# Fitting a minibinder to a bacterial acetyltransferase

An arginine on a loop marks the binding site of this target, a putative bacterial acetyltransferase. The site also offers strands bearing charged and polar side chains, a leucine-rich helix and a glycine-rich stretch. The binder is a helical protein of 90 residues.

Target sequence: MPSESASPSSLEFVRIEFQSDLYRQAIALRHAVLRQPLGLAFSSTQIAAEHDQLHFGMLGGNALLACVSVMLVSPQKAKIRQMAVDATLQGRGIGSDLVSRVELELKTMGVQCIELHAREVARRFYERLGYAVTGEPFTEVTLPHIKMTKTIVTC

Starting binder sequence: SEEEMLERMRRLFEGLEGLMKNPEVSYDDLTELARDLYRMLAKRLMRFSPEQRERIMREMKKQFPEEQYEGMKRALEREIEKRERERRRR

A model of the two together, with the target as the first chain:
Amino acid sequence: MPSESASPSSLEFVRIEFQSDLYRQAIALRHAVLRQPLGLAFSSTQIAAEHDQLHFGMLGGNALLACVSVMLVSPQKAKIRQMAVDATLQGRGIGSDLVSRVELELKTMGVQCIELHAREVARRFYERLGYAVTGEPFTEVTLPHIKMTKTIVTC
Amino acid sequence: SEEEMLERMRRLFEGLEGLMKNPEVSYDDLTELARDLYRMLAKRLMRFSPEQRERIMREMKKQFPEEQYEGMKRALEREIEKRERERRRR
Repeated sequence: MPSESASPSSLEFVRIEFQSDLYRQAIALRHAVLRQPLGLAFSSTQIAAEHDQLHFGMLGGNALLACVSVMLVSPQKAKIRQMAVDATLQGRGIGSDLVSRVELELKTMGVQCIELHAREVARRFYERLGYAVTGEPFTEVTLPHIKMTKTIVTC
Repeated sequence: SEEEMLERMRRLFEGLEGLMKNPEVSYDDLTELARDLYRMLAKRLMRFSPEQRERIMREMKKQFPEEQYEGMKRALEREIEKRERERRRR
């Protein structure tokens, strides 16, 4: 009875179809983590813009506990965009497990390189996952950030 | 009121700063959020007179490091100017 569904080994990795019930849970999770604390919401335009992205998540039972969106920049290159982990479960390795499982899925699809934009506080998190800084730091909307990439080999 | 606006701005920027320190929050989400935050704050600030806005921003300057404040100020001014141009086209 006391086993925790939050353990990375007990969670189910899933593909999330755009506008499915799971997708609505993903939007709710991202809202709770990112928007609700600031009194902001996602607009219908922002949601509609995600129609051509890939969406993945981690299920604990029937609950979506983490999610991520991925954009295919080209058939060989992907960009990890938006990730959220349930606030009560952060710091338990769920985010890193989700990224690692996404990398495996993208590799089966023929992707050879993954990129992302990160803030300095997240740099070590992605370096531990094998990402490396590429290019110069830059600023967008007053936020300094760095581009990081990882080559995943497809034979 | 000016005091309510100042408290709202203070809480929102503190909340954004907290999210920026969380390594499990993606940069693209933070960028979209910051953009929406500046748009919302600019809209609210336009309800105040120029004199009231100056007082509000003077208090904000006391709350934040100079470089951070200057970036916030420029972003808000850009959004206000953008909205003023849009009004003139109508």

Every structure and every change in binding described here is computed, not measured. Each variant is compared with its parent, the best design up to that point.

## Along the binder's second helix

The binder's Tyr27 lies against the target's His117, Ala118, Arg119, Leu143 and His145, hydrogen-bonding to His145 and the backbones of Glu140 and Leu143. Does predicted binding get worse or better with Y27D?

Better, most likely. Asp27 gives up those backbone bonds but keeps the bond to His145 and forms a salt bridge with Arg119. Pairing with the arginine's positive charge plausibly outweighs the lost ring. The mutation is kept.

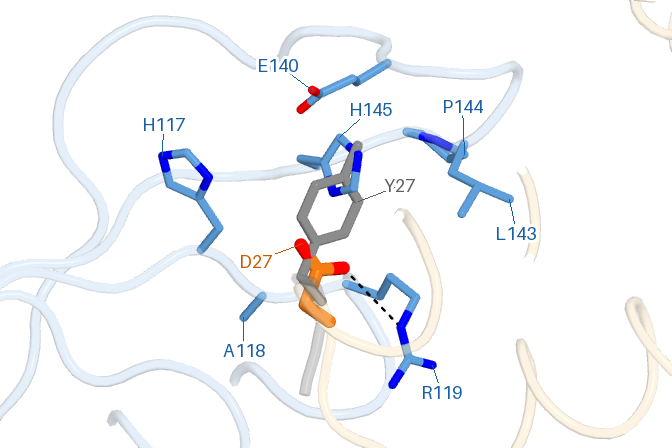
Y27D near the target's His117, Arg119 and His145, with the old side chain gray, the new one orange and target residues blue. Only one of the repeated predictions is pictured each time, with dashes for its possible hydrogen bonds; the text goes by what most predictions agree on, which may be fewer bonds.

The binder's Thr31 touches the target's Glu140 and Val141 and hydrogen-bonds to His145. Is T31K an upgrade over the parent?

No, it is a predicted downgrade. Lys31 gains a salt bridge with Glu140 and a hydrogen bond to the target's His117, but loses the bond to His145 and approaches the target's Lys79. Repulsion between the lysines may outweigh the gains. The parent stays.

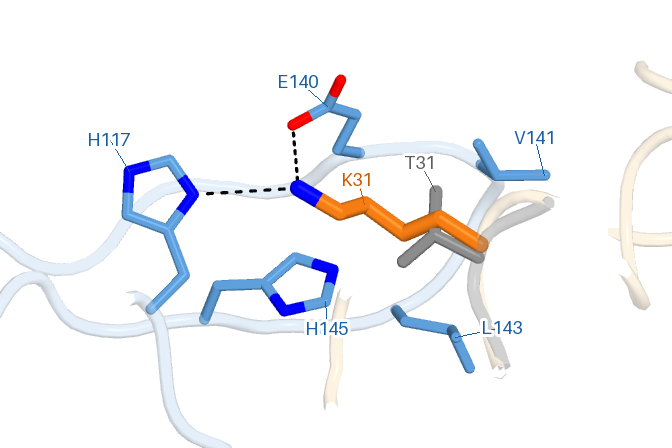
T31K beside the target's His117, Glu140, Val141 and His145.

The binder's Leu37 rests on the target's Leu40. Would L37R tighten or loosen the grip?

Loosen it, by prediction, so leucine stays. Arg37 still reaches Leu40, but contacts shift elsewhere, and the binder's Leu12 leaves the target's Leu38. A charged group probably suits this greasy neighbourhood poorly.

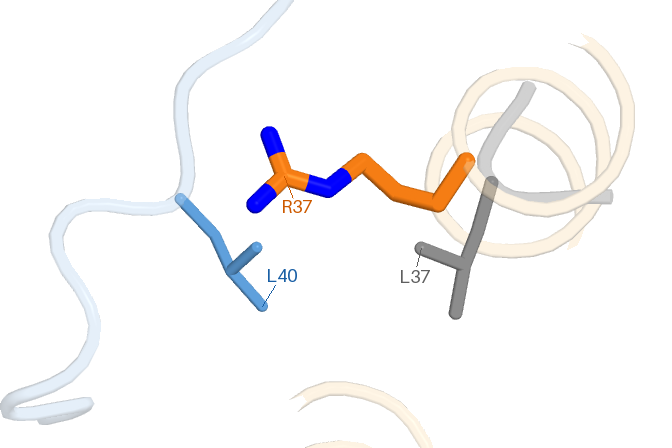
L37R at the target's Leu40, with the old binder laid onto the new pose.

The binder's Lys21 grazes the target's Arg119 and Val121, while its Ala34 meets Val141 and Leu143 and its Leu37 meets Leu40. What is the consequence of combining K21R, A34S and L37V?

Reduced binding is predicted, and none is kept. Arg21 remains peripheral, Ser34 loses Leu143, and Val37 hardly reaches Leu40. Thinner hydrophobic contact may be responsible, though no single mutation can be blamed.

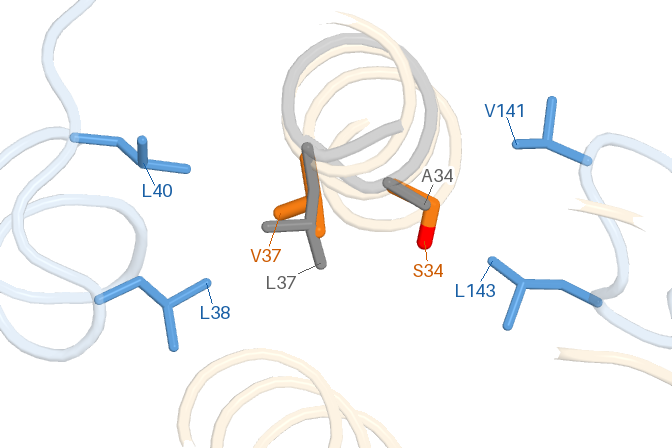
A34S and L37V with the target's Leu38, Leu40, Val141 and Leu143.

## Around the target's leucine-rich helix

The binder's Leu19 sits against the target's Leu34 and Leu38, while its Lys21 skims Arg119 and Val121. With L19W and K21M together, is modelled binding increased, decreased or unchanged?

Decreased, so the parent stands. Trp19 touches the target's Val33, Leu34 and Pro37 and bonds through its backbone to Arg119, but loses Leu38. Met21 settles against Val121. The large ring may fit awkwardly, although either mutation could be responsible.

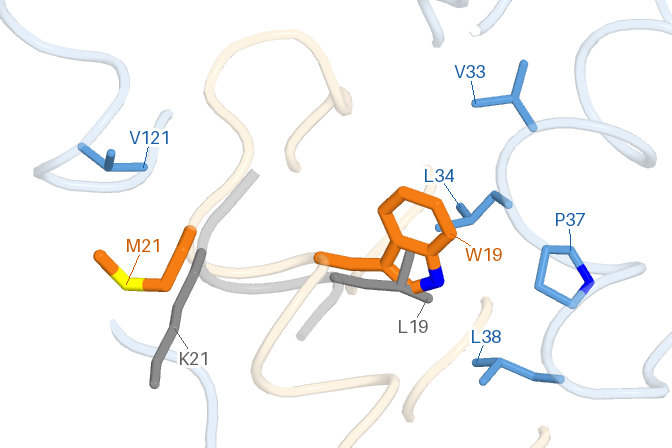
L19W and K21M with the target's Val33, Leu34, Pro37, Leu38 and Val121.

The parent thus still has Leu19 on the target's Leu34 and Leu38. Is binding expected to get worse or better with L19Y alone?

Better, most likely, and the mutation is carried forward. Tyr19 keeps both leucine contacts and hydrogen-bonds to the backbone of Leu34. Its own backbone bonds to the target's Arg119, but tryptophan's does too, so the likelier advantage is a ring that covers the leucines while offering a hydroxyl.

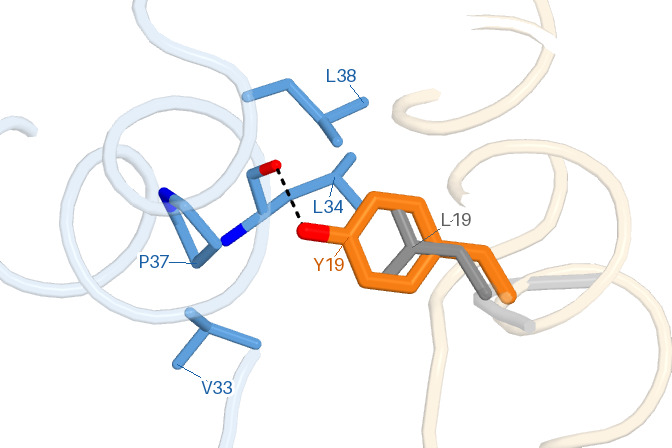
L19Y among the target's Val33, Leu34, Pro37 and Leu38.

The binder's Asp27 pairs with the target's Arg119 and His145, its Glu32 hydrogen-bonds to Gln46, and its Leu33 contacts the target's Leu34, Arg35 and Leu40. Is the combination of D27F, E32L and L33Q an upgrade?

No, it is a large predicted downgrade and is dropped. The variant cannot be placed reliably on the target, so its contacts are unknown. Removing a salt bridge while making a hydrophobic contact polar could explain the loss, but the mutations cannot be separated.

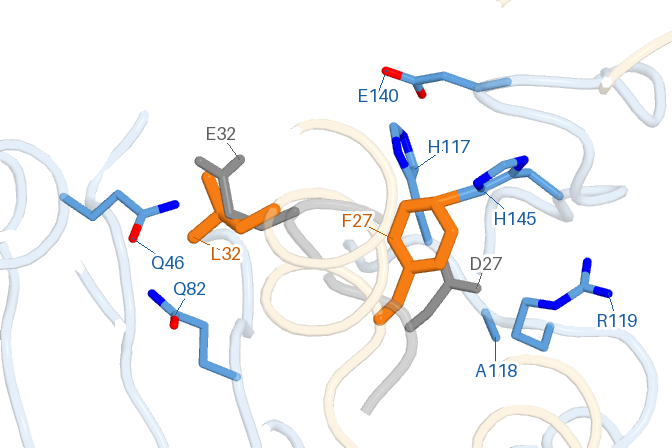
D27F and E32L with the target's Gln46, Gln82, Arg119 and His145.

The binder's Gly15 scarcely reaches the target's Leu38, and its Lys21 only brushes Arg119 and Val121. Would G15I with K21A tighten or loosen the grip?

Tighten it, in the model, and both join the parent. Ile15 lies against the target's Pro37 and Leu38, while Ala21 stays marginal. Covering that hydrophobic patch is a reasonable explanation, but replacing glycine may also steady the helix, and Ala21 may contribute.

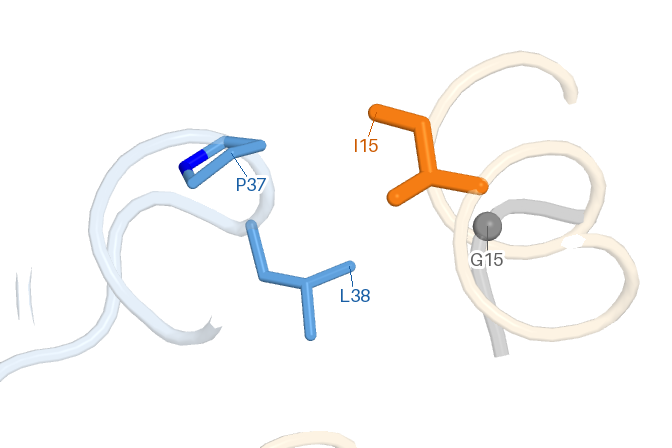
G15I beside the target's Pro37 and Leu38.

## The target's Arg119 and Thr142 loops

The binder's Leu30 leans on the target's Arg119. How would you summarise the effect of L30V?

Enhanced binding is predicted, and valine is kept. Val30 still touches Arg119, and elsewhere contacts are only lost, so the contacts do not explain the gain.

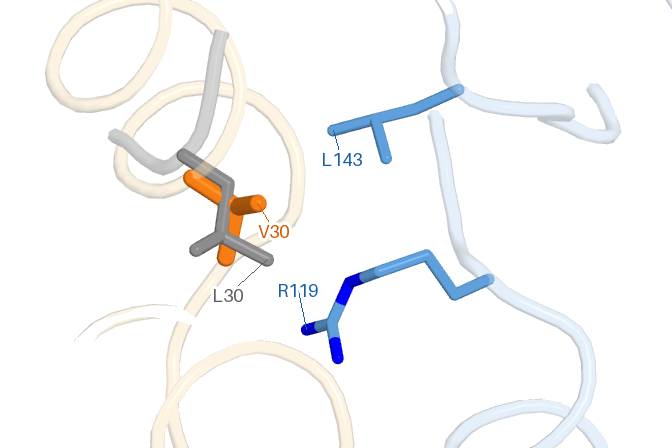
L30V with the target's Arg119 and Leu143.

The binder's Ser1, at the start of the chain, and its Glu66 and Gln68, in the fourth helix, make no lasting target contact. Do S1G, E66P and Q68H together leave computed binding increased, decreased or unchanged?

Increased, and all three are retained. Only His68 reaches the target, just brushing Leu143. The backbone of the binder's Glu67 now bonds to the target's Thr142, and the binder's Glu24 bonds to the backbone of the target's Gly95. The benefit may be indirect, and no one mutation can claim it.

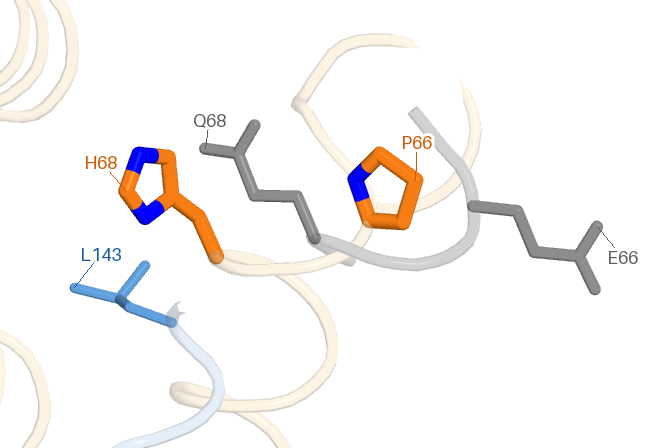
Q68H and E66P with the target's Leu143, the old binder laid onto the new pose.

In the same helix, the binder's Glu70 touches the target's Thr142. Is E70D an upgrade over the parent?

No, the prediction is a sideways move, and glutamate stays. Asp70 keeps the contact, suggesting that the acid's length matters little here.

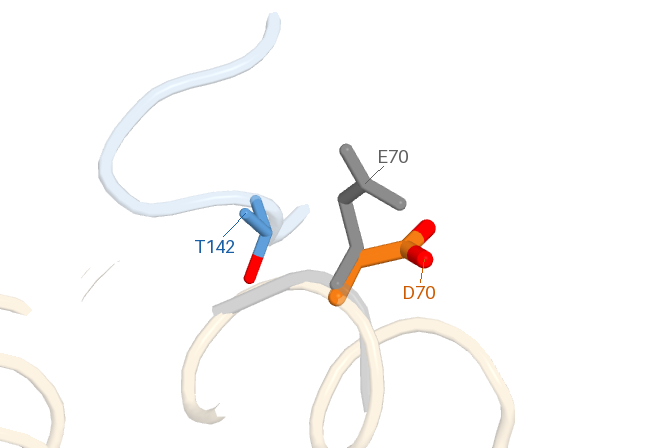
E70D beside the target's Thr142.

## The binder's connecting loop and its flanks

The binder's Met20 touches the target's Arg119 and bonds to it through the main chain. In the binder's loop, Glu24 hydrogen-bonds to the target's backbone at Gly91 and Gly95 and rests against Phe125. Would M20E with E24L tighten or loosen the grip?

Loosen it greatly, by prediction, so neither is kept. Glu20 still touches Arg119 but loses the bond. Leu24 meets the target's Met83, Gly95 and Phe125, yet its side chain cannot hydrogen-bond. The glycine-rich stretch probably favors a carboxylate, though M20E may share the blame.

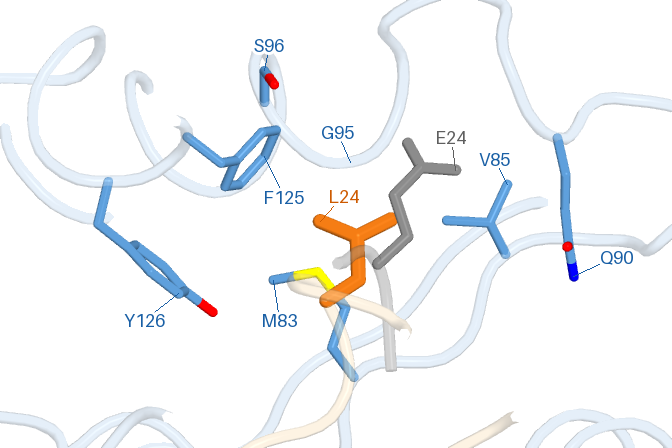
E24L among the target's Met83, Gln90, Gly95 and Phe125.

The binder's Tyr19 now bonds to the target's backbone at Val33 and Leu34, its Glu24 holds the glycines, and its Glu70 touches Thr142. What do Y19I, E24K and E70M together mean for binding?

Greatly reduced binding is expected, and the parent stands. Ile19 keeps the leucine contacts and Lys24 touches the target's Phe125, but both lose their bonds to the target's backbone. Met70 hardly reaches Thr142. The missing bonds are a plausible cause, though no mutation is isolated.

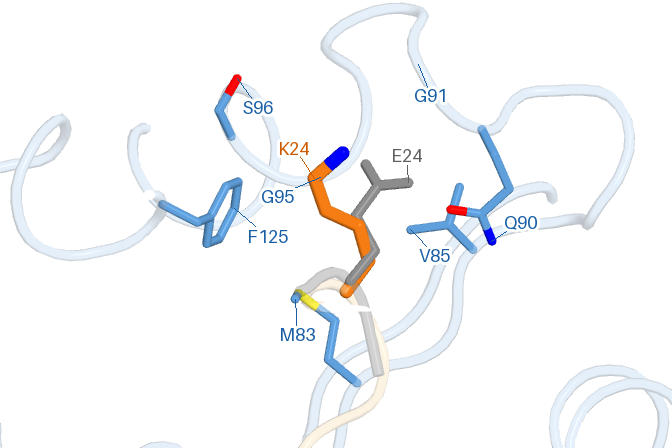
E24K with the target's Gln90, Gly91, Gly95 and Phe125.

The parent's Glu24 still spans the target's Gly91 and Gly95. With E24D alone, is predicted binding increased, decreased or unchanged?

Essentially unchanged, so glutamate remains. Asp24 loses Gly95 and Phe125 on the target, but keeps the bond to Gly91 and touches Gln90. An acid that reaches this backbone seems to suffice.

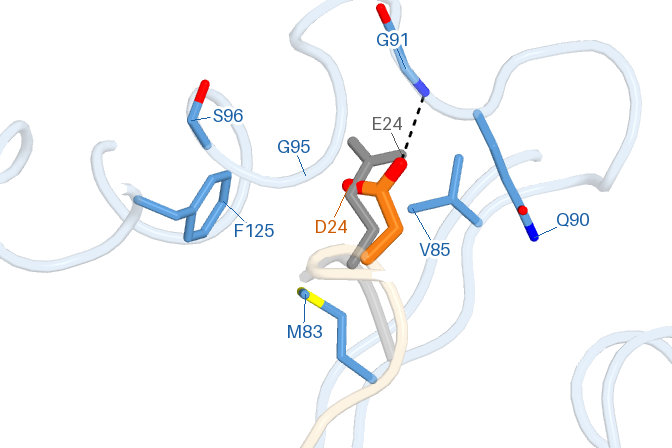
E24D with the target's Gln90, Gly91, Gly95 and Phe125.

The binder's Pro23 sits on the target's Ala122 and Phe125, its Asp27 pairs with Arg119, and its Leu37 now only skims Leu38 and Leu40. Does modelled binding get worse or better with P23W, D27T and L37G?

Much worse, most likely, and the variant is dropped. Trp23 keeps proline's partners, Thr27 replaces the salt bridge with a hydrogen bond, and Gly37 makes almost no contact. Lost charge pairing and a floppier loop or helix could all contribute.

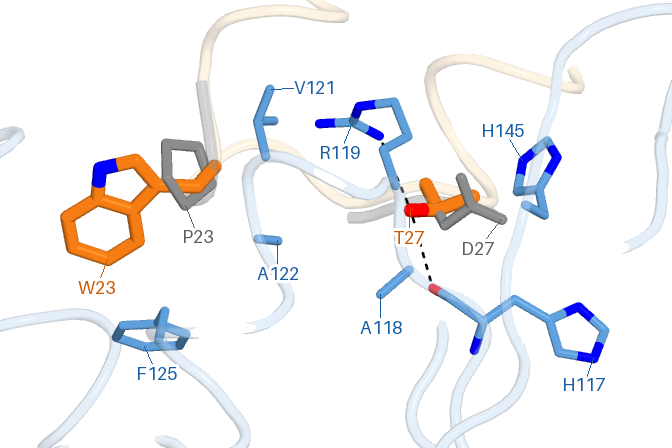
D27T and P23W with the target's His117, Arg119, Ala122, Phe125 and His145.

## What the interface favors

The best design carries S1G, G15I, L19Y, K21A, Y27D, L30V, E66P and Q68H, and is predicted to bind far better than the starting binder.

Final binder sequence: GEEEMLERMRRLFEILEGYMANPEVSDDDVTELARDLYRMLAKRLMRFSPEQRERIMREMKKQFPPEHYEGMKRALEREIEKRERERRRR

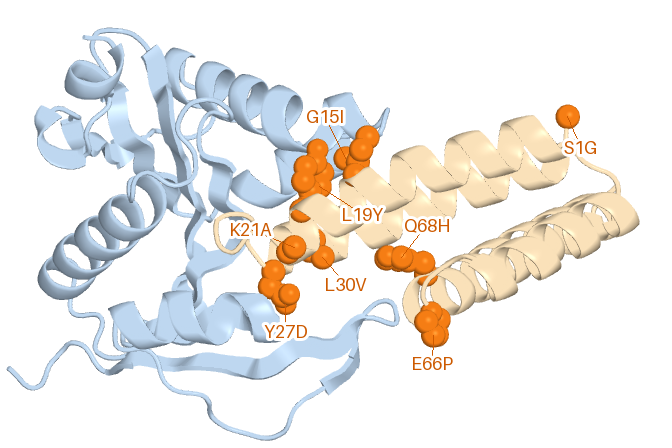
The whole final complex, with the target pale blue, the binder pale orange and the side chains that differ from the start as orange spheres.

The predictions favor aspartate at binder position 27, facing the target's Arg119 and His145, and either acid at position 24, facing the backbone around the target's Gly91. Against the target's leucine-rich helix they favor Tyr19, which combines hydrophobic contact with hydrogen bonding, and probably Ile15, tested only alongside Ala21. Valine is preferred to leucine at binder position 30. The binder's Asp28 and Asp36 also form salt bridges with the target, though neither is varied.

The predictions discourage lysine at binder position 31, near the target's Lys79, and arginine at position 37, beside the target's Leu40. Every variant that removes the acid at binder position 24 or 27 is also computed to bind far worse, although always in company with other mutations.